Ranking minibinder variants against a nuclear transport factor 2 family protein

The binder covers a surface where a strand of the target runs beside a helix and the loop that follows it. The strand offers mostly acidic and polar side chains, along with backbone groups free to hydrogen-bond, and a hydrophobic patch lies between strand and helix. The target is a nuclear transport factor 2 family protein from Bacteroidota, possibly one domain of it. All structures and changes in binding described here are computed, not measured.

Target sequence: MKTPLETIEFFLANTTNPDVITSIVDSEATYISLNFNNPELQKILPWTGTHHEGAKGFIDTFAGVNAFWSIQDFEVRDIFSEGEKVAVFGSFTYTSRTLDKEVTSPFSILAKVKNGKIYHFMFMEDTFATAGTFRVTPAGTFHSDPKGSEFEV

Starting binder sequence: SDAELEALRAFLQARLEKRQAALIEQYRDRLAPEDREEAKELARELVAEFRAARGLDRGEYMNLVFALVFELRRFIVAKAAEYARRTGRPPGQ

Modelled complex:
Amino acid sequence: MKTPLETIEFFLANTTNPDVITSIVDSEATYISLNFNNPELQKILPWTGTHHEGAKGFIDTFAGVNAFWSIQDFEVRDIFSEGEKVAVFGSFTYTSRTLDKEVTSPFSILAKVKNGKIYHFMFMEDTFATAGTFRVTPAGTFHSDPKGSEFEV
Amino acid sequence: SDAELEALRAFLQARLEKRQAALIEQYRDRLAPEDREEAKELARELVAEFRAARGLDRGEYMNLVFALVFELRRFIVAKAAEYARRTGRPPGQ
Repeated sequence: MKTPLETIEFFLANTTNPDVITSIVDSEATYISLNFNNPELQKILPWTGTHHEGAKGFIDTFAGVNAFWSIQDFEVRDIFSEGEKVAVFGSFTYTSRTLDKEVTSPFSILAKVKNGKIYHFMFMEDTFATAGTFRVTPAGTFHSDPKGSEFEV
Repeated sequence: SDAELEALRAFLQARLEKRQAALIEQYRDRLAPEDREEAKELARELVAEFRAARGLDRGEYMNLVFALVFELRRFIVAKAAEYARRTGRPPGQ
């Protein structure tokens, strides 16, 4: 039986193989893609949010990413585990298919593994940057610094 | 295109070599000298395995790099644990 670390290493080496994904993902595994439930982001990236559908959540997410972006690079920089938990950190570079805009974003994963099967998987990134590869005009007017003025981005 | 794919393979090979060298350096003082040399030999064999791989798509080549880095890591971690037990000090984790 693979350890949690070995399970995630195997997953990362086989993300393009749905049969492998199905074999190592619990049937009701939770996949959190970029947000718990953010309707504004979901207009841009419709597959995102919280899924409790096992392998389907993984496969649909990967299909969404590949449909919206051309993946130029995906790099794992750090991986470590404690108990059932595995942390992964790295970066990727995507080019949007509709606007040909490129972004490099950090990512992080918190995965939980029991009996060689992933039962929880959370993937996070710089969503302002990645969603920005689909932005044609400023996303809105912001006033973040209490002492500053409004601005558009 | 074949040219874009060959450029990607060259880029990924360089990344593989860099990650392997960094990993060996990270464990320099936690491995016996003979294990450090064996790790370097394994790293060369894994690069040769990467170079021999053909007909893969972009994602598959990226996955292969992960597999080959993780294989070296597993070897190194196992040898570091053995070394720590032999010398009476905790393994570097």

The 93-residue binder starts with helix 1 against the strand, where its R15 and R19 form salt bridges, and helix 3 over the hydrophobic patch and loop. Target residues are always marked as such, and all others belong to the binder. Each candidate is made from the template, meaning the best design so far, and compared with it.

1. What does R15Y do to binding? R15, on helix 1, forms salt bridges with target D73 and E75 and rests against the latter. Result: Predicted binding is greatly reduced, and the starting design remains the template. The candidate cannot be placed reliably on the target, so its contacts are unknown. A flexible, positive side chain probably suits this acidic stretch better than a rigid, neutral ring.

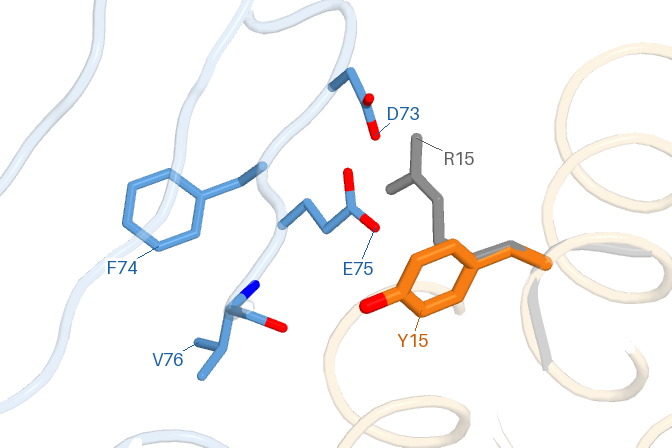
R15Y is laid onto the earlier design's pose, with the old side chain in gray, the new one in orange and target D73, F74, E75 and V76 in blue. These views use one predicted model apiece and draw its polar contacts as dashes; the text counts only contacts that most of the models share.

2. How does L12F/R19H fare? Both positions are on helix 1, where L12 has no lasting contact with the target. R19 forms a salt bridge with target E75, lies against target R77 and hydrogen-bonds to the backbone of target V76 and R77. Result: The pair is predicted to strengthen binding greatly, and this candidate becomes the template. H19 hydrogen-bonds to target D73 and rests on target E75, while F12 only grazes target I71 and Q72. R15 trades its salt bridges for contact with target D73 and a hydrogen bond to the backbone of target Q72, a residue that F11 now meets too. Helix 1 seems to sit better along the strand, though neither edit can be credited alone.

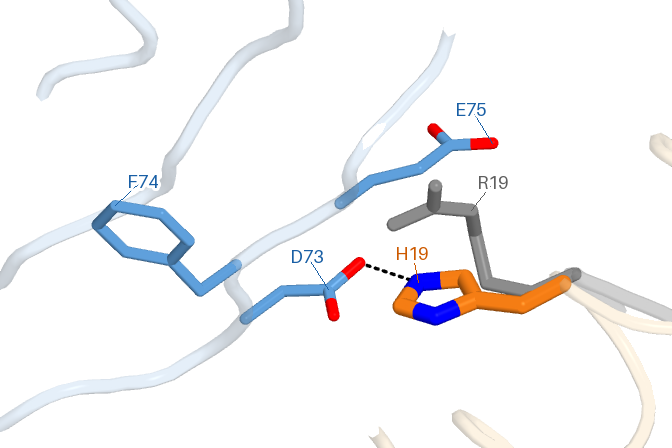
R19H is shown near target D73, F74 and E75, with the old binder laid onto the new pose.

3. What follows from H19Q, which replaces the histidine that bonds to target D73 and lies against target E75? Result: Predicted binding is sharply reduced, so H19 stays. Q19 only brushes target E75 and V76. R15 returns to its earlier salt bridges and gives up its backbone bond, while K18 and M62 lose their contacts with target D73. Glutamine can also form hydrogen bonds, but it probably lacks the compact ring that lets histidine bond and pack here at once.

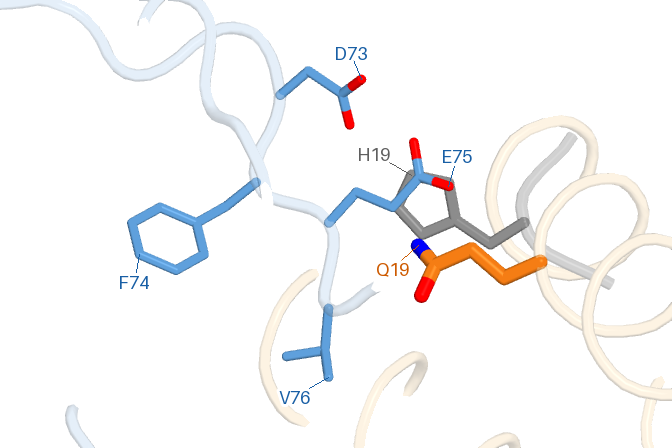
H19Q is shown beside target D73, F74, E75 and V76.

4. What is the effect of A22Y? This small helix 1 residue only just reaches target E75 and R77. Result: The edit is predicted to weaken binding greatly and is dropped. Y22 lies against target R77, but F11 and R15 lose their contacts with target Q72, and K18 loses its salt bridge to target D73. R15 again reverts to its earlier salt bridges. The bulky ring may gain its contact by unsettling the rest of the helix.

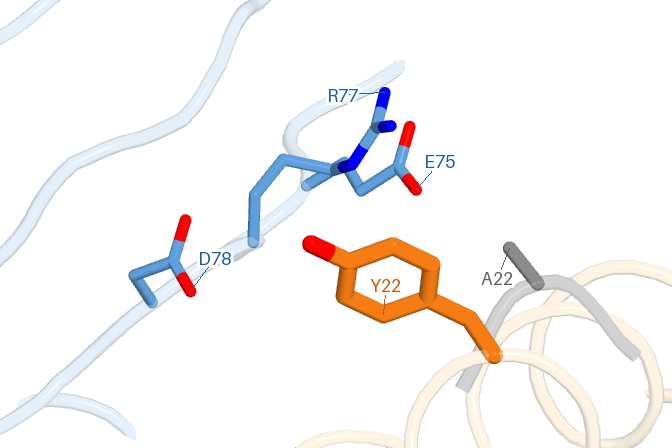
A22Y is shown with target E75, R77 and D78.

5. How does F11Y/F70I compare with the template? F11, on helix 1, rests on target Q72, and F70, on helix 3, covers target E9, L12, V76 and I79. Result: Predicted binding is essentially unchanged, and neither edit is kept. Y11 adds a hydrogen bond to the backbone of target Q72, while R15 loses its own. I70 retains only the contact with target E9. A gain at one position may offset a loss at the other, or both edits may matter little.

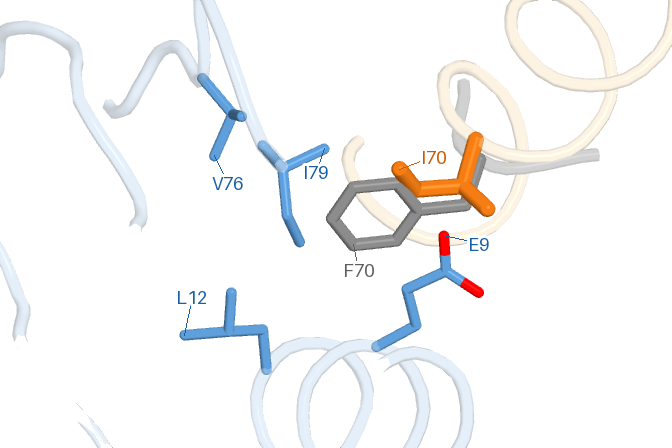
F70I is shown among target E9, L12, V76 and I79.

6. What happens with A22R, at the alanine that skims target E75 and R77? Result: Predicted binding is improved, and R22 enters the template. It lies along both of those residues and forms a salt bridge with target E75, while R73 gains a hydrogen bond to the backbone of target I79. The salt bridge apparently outweighs any repulsion from nearby target R77. Unlike tyrosine, the flexible arginine fits without costing helix 1 its other contacts.

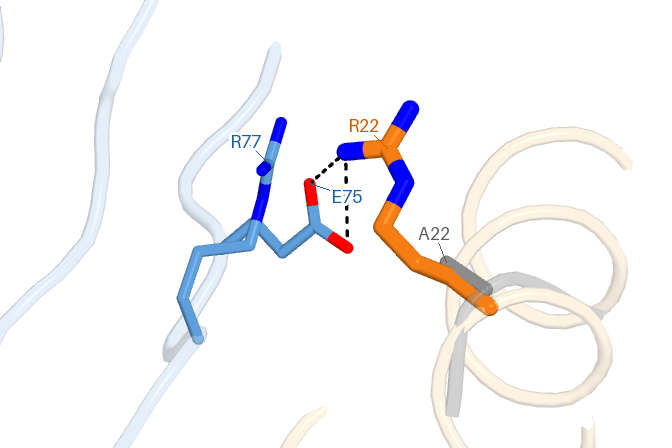
A22R is shown next to target E75 and R77.

7. How does binding respond to R58V? R58, on helix 3, hydrogen-bonds to target S70 and Q72, and both leans on target I71 and bonds to its backbone. Result: The edit is predicted to weaken binding, so R58 is retained. V58 makes only glancing contact with target I71, and R15, M62 and R73 also lose contacts. The likely cause is that a short, nonpolar side chain cannot supply the arginine's hydrogen bonds.

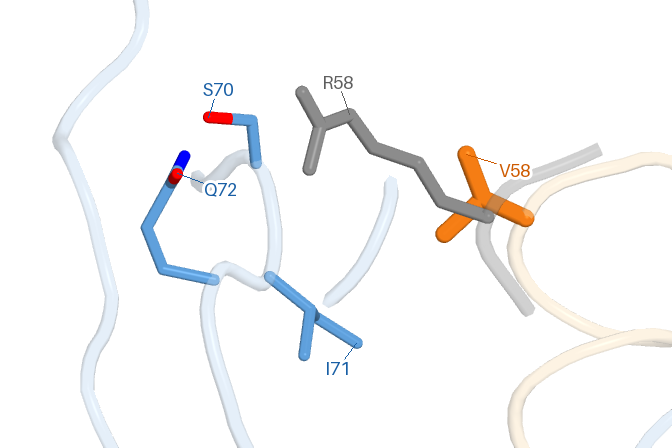
R58V is shown with target S70, I71 and Q72.

8. What about R58K, replacing the same arginine and its bonds to target S70, I71 and Q72? Result: Predicted binding is reduced, and the template stands. K58 keeps the bonds to target S70 and the backbone of target I71 but misses target Q72, and M62 comes away from target D73 and F74. Charge alone seems insufficient here, perhaps because arginine's broad tip can span more partners.

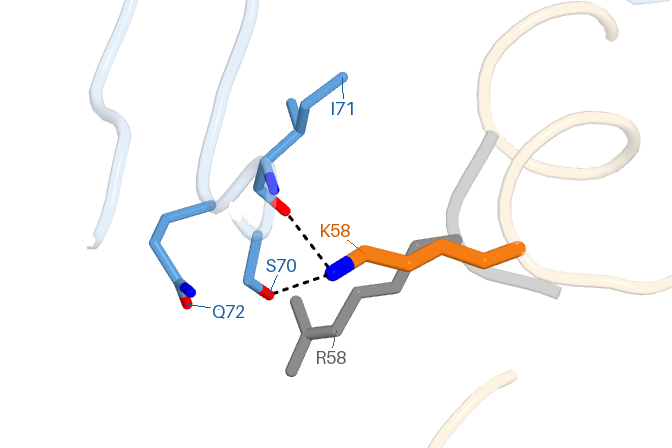
R58K is shown facing target S70, I71 and Q72.

9. What does F66L change? F66, on helix 3, sits on the hydrophobic patch of target L12, A13, F74 and V76. Result: Leucine is predicted to strengthen binding and is carried forward in the template. L66 still meets target L12 and F74 but gives up the other contacts, and R58 and R73 lose some contact too. The contacts do not explain the gain, though the smaller side chain may fit with less strain.

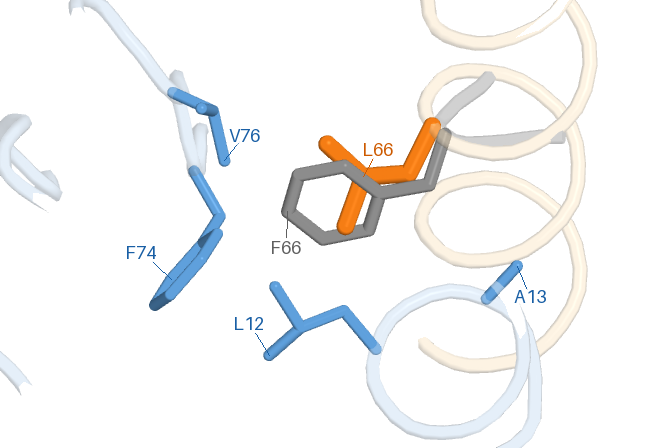
F66L is shown against target L12, A13, F74 and V76.

10. Where does R73K/R74Y rank? On helix 3, R73 leans on target I79 and R74 forms a salt bridge with target E9. Result: Predicted binding is greatly reduced, and both arginines stay. K73 takes over the salt bridge to target E9, which Y74 also touches and hydrogen-bonds to. Farther off, R15 and R58 lose hydrogen bonds to target Q72, as does Q26 to target D78. Gathering around target E9 may loosen the hold on the strand, but the edits' effects cannot be separated.

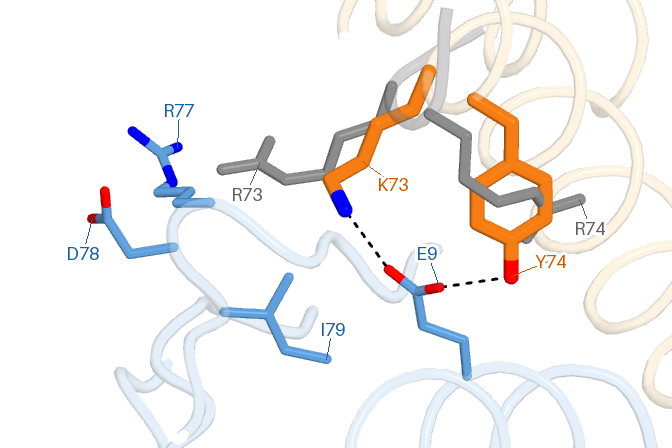
R73K/R74Y is shown with target E9, R77, D78 and I79.

11. What comes of A67L/F70N? On helix 3, A67 lightly touches target A13, while F70 now covers target E9, L12 and V76. Result: The pair is predicted to weaken binding substantially and is set aside. The binder shifts on the target, with L67 finding no stable partner and N70 resting on target A13 and bonding to its backbone. F11, K18 and Q26 lose their contacts with the strand. Removing hydrophobic cover at position 70 is a plausible cause, although added bulk at 67 may contribute.

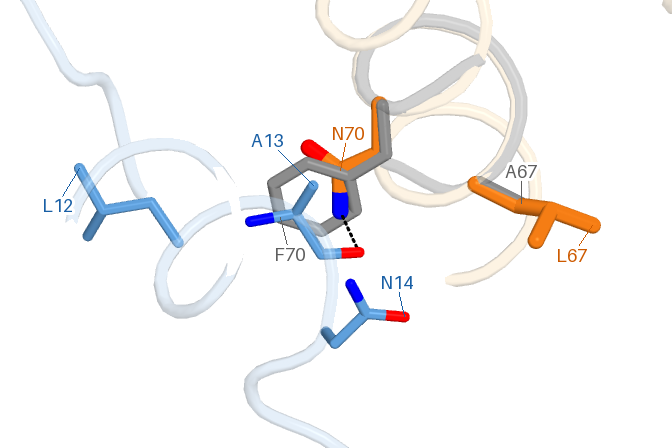
A67L/F70N is shown near target L12, A13 and N14, with the old binder laid onto the new pose.

12. What is the effect of E60R, at a helix 3 glutamate that grazes target T16 in the loop? Result: Predicted binding is about unchanged, and the template keeps E60. R60 touches target T16 just as lightly. Charge probably matters little at this edge of the interface.

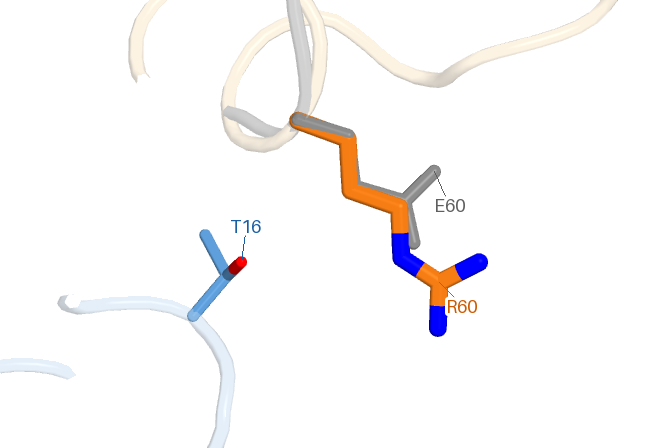
E60R is shown beside target T16.

13. How does R15K/E60L fare? R15 now lies against target D73 and hydrogen-bonds to the backbone of target Q72, while E60 skims target T16. Result: The pair leaves predicted binding essentially unchanged and is not adopted. K15 keeps the contact with target D73 without the backbone bond, and L60 still only brushes target T16. Taken with R15Y, this suggests that a flexible, positive side chain matters more at 15 than that particular bond, though the lysine is not tested alone.

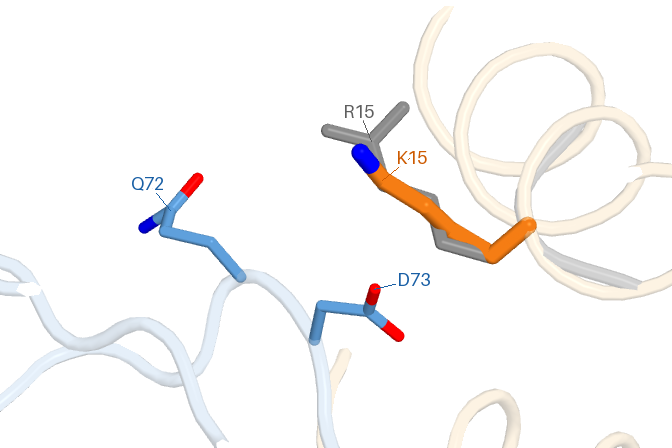
R15K is shown with target Q72 and D73.

14. What happens with H19Y, where histidine hydrogen-bonds to target D73 and rests on target E75? Result: Predicted binding is reduced, so the template keeps H19. Y19 preserves both contacts and also lies against target D73, but R22 no longer rests on target E75 and Q26 loses its bond to target D78. Tyrosine seems to do histidine's local job, while its greater size may disturb neighbours along the helix.

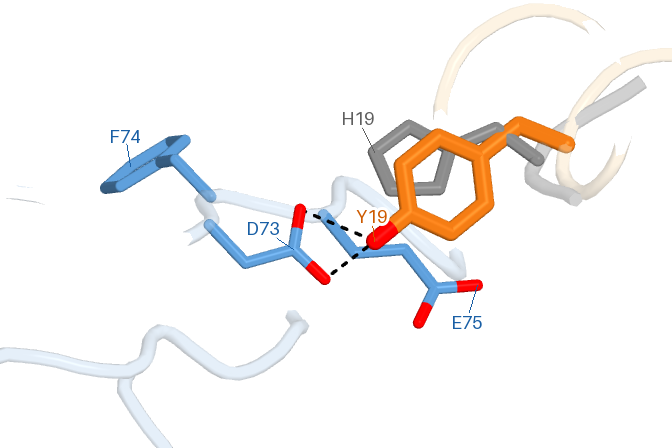
H19Y is shown alongside target D73, F74 and E75.

15. How does A67E/F70N compare? A67 just reaches target A13, and F70 lies over target E9, L12 and V76. Result: These edits are predicted to weaken binding greatly, and the template stands. The binder shifts, E67 has no lasting contact, and N70 rests on target A13. F11 leaves target Q72, while K18 and Q26 switch to other partners on the strand. Similar losses with very different residues at 67 point toward F70N, although any larger residue at 67 could also be harmful.

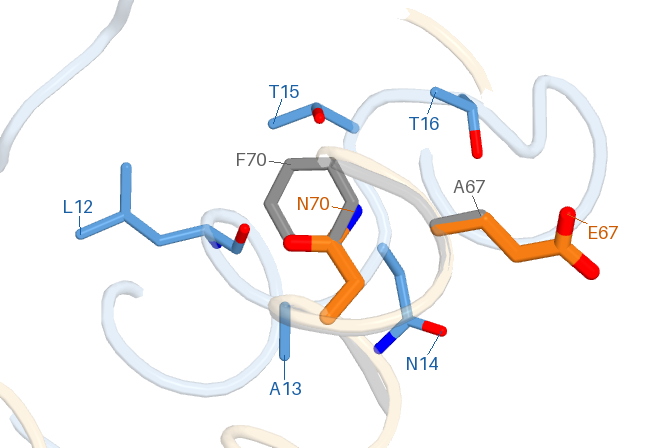
A67E/F70N is shown near target L12, A13, N14, T15 and T16, with the old binder laid onto the new pose.

The best design overall is candidate 9, which carries L12F/R19H/A22R/F66L. Its predicted binding is greatly improved over the start, and its interface is modelled with confidence.

Final binder sequence: SDAELEALRAFFQARLEKHQARLIEQYRDRLAPEDREEAKELARELVAEFRAARGLDRGEYMNLVLALVFELRRFIVAKAAEYARRTGRPPGQ

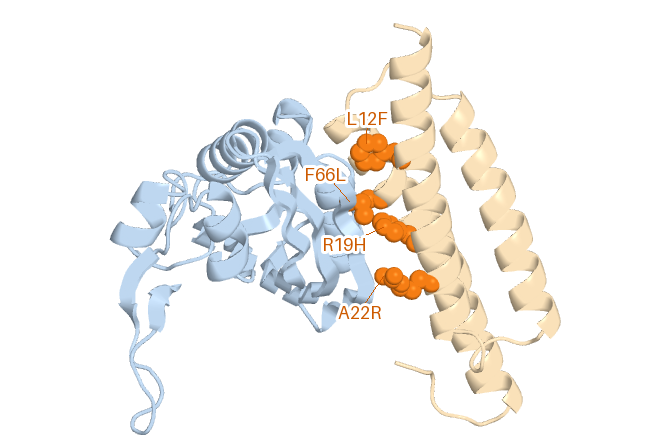
The whole final complex is shown with the target in pale blue, the binder in pale orange and the side chains of L12F/R19H/A22R/F66L as orange spheres.

Along the target's strand, the predictions favor positive and hydrogen-bonding side chains. Helix 1 supplies arginine or perhaps lysine at 15, a compact histidine at 19 for target D73, and arginine at 22 for target E75. F11, K18 and Q26 add contacts in the model, while F12 is supported only together with H19. On helix 3, position 58 does best with arginine, which reaches target S70, I71 and Q72.

Over the hydrophobic patch, the predictions favor leucine over phenylalanine at 66 and appear to favor a hydrophobic residue at 70. Next to these, R73 meets target I79 and R74 pairs with target E9. M62 on the strand and N63 on the loop are well engaged but untested, and position 60 appears tolerant. The predictions argue against tyrosine at 15, 19 or 22, glutamine at 19, valine or lysine at 58, the R73K/R74Y pair, and asparagine at 70 combined with a larger residue at 67.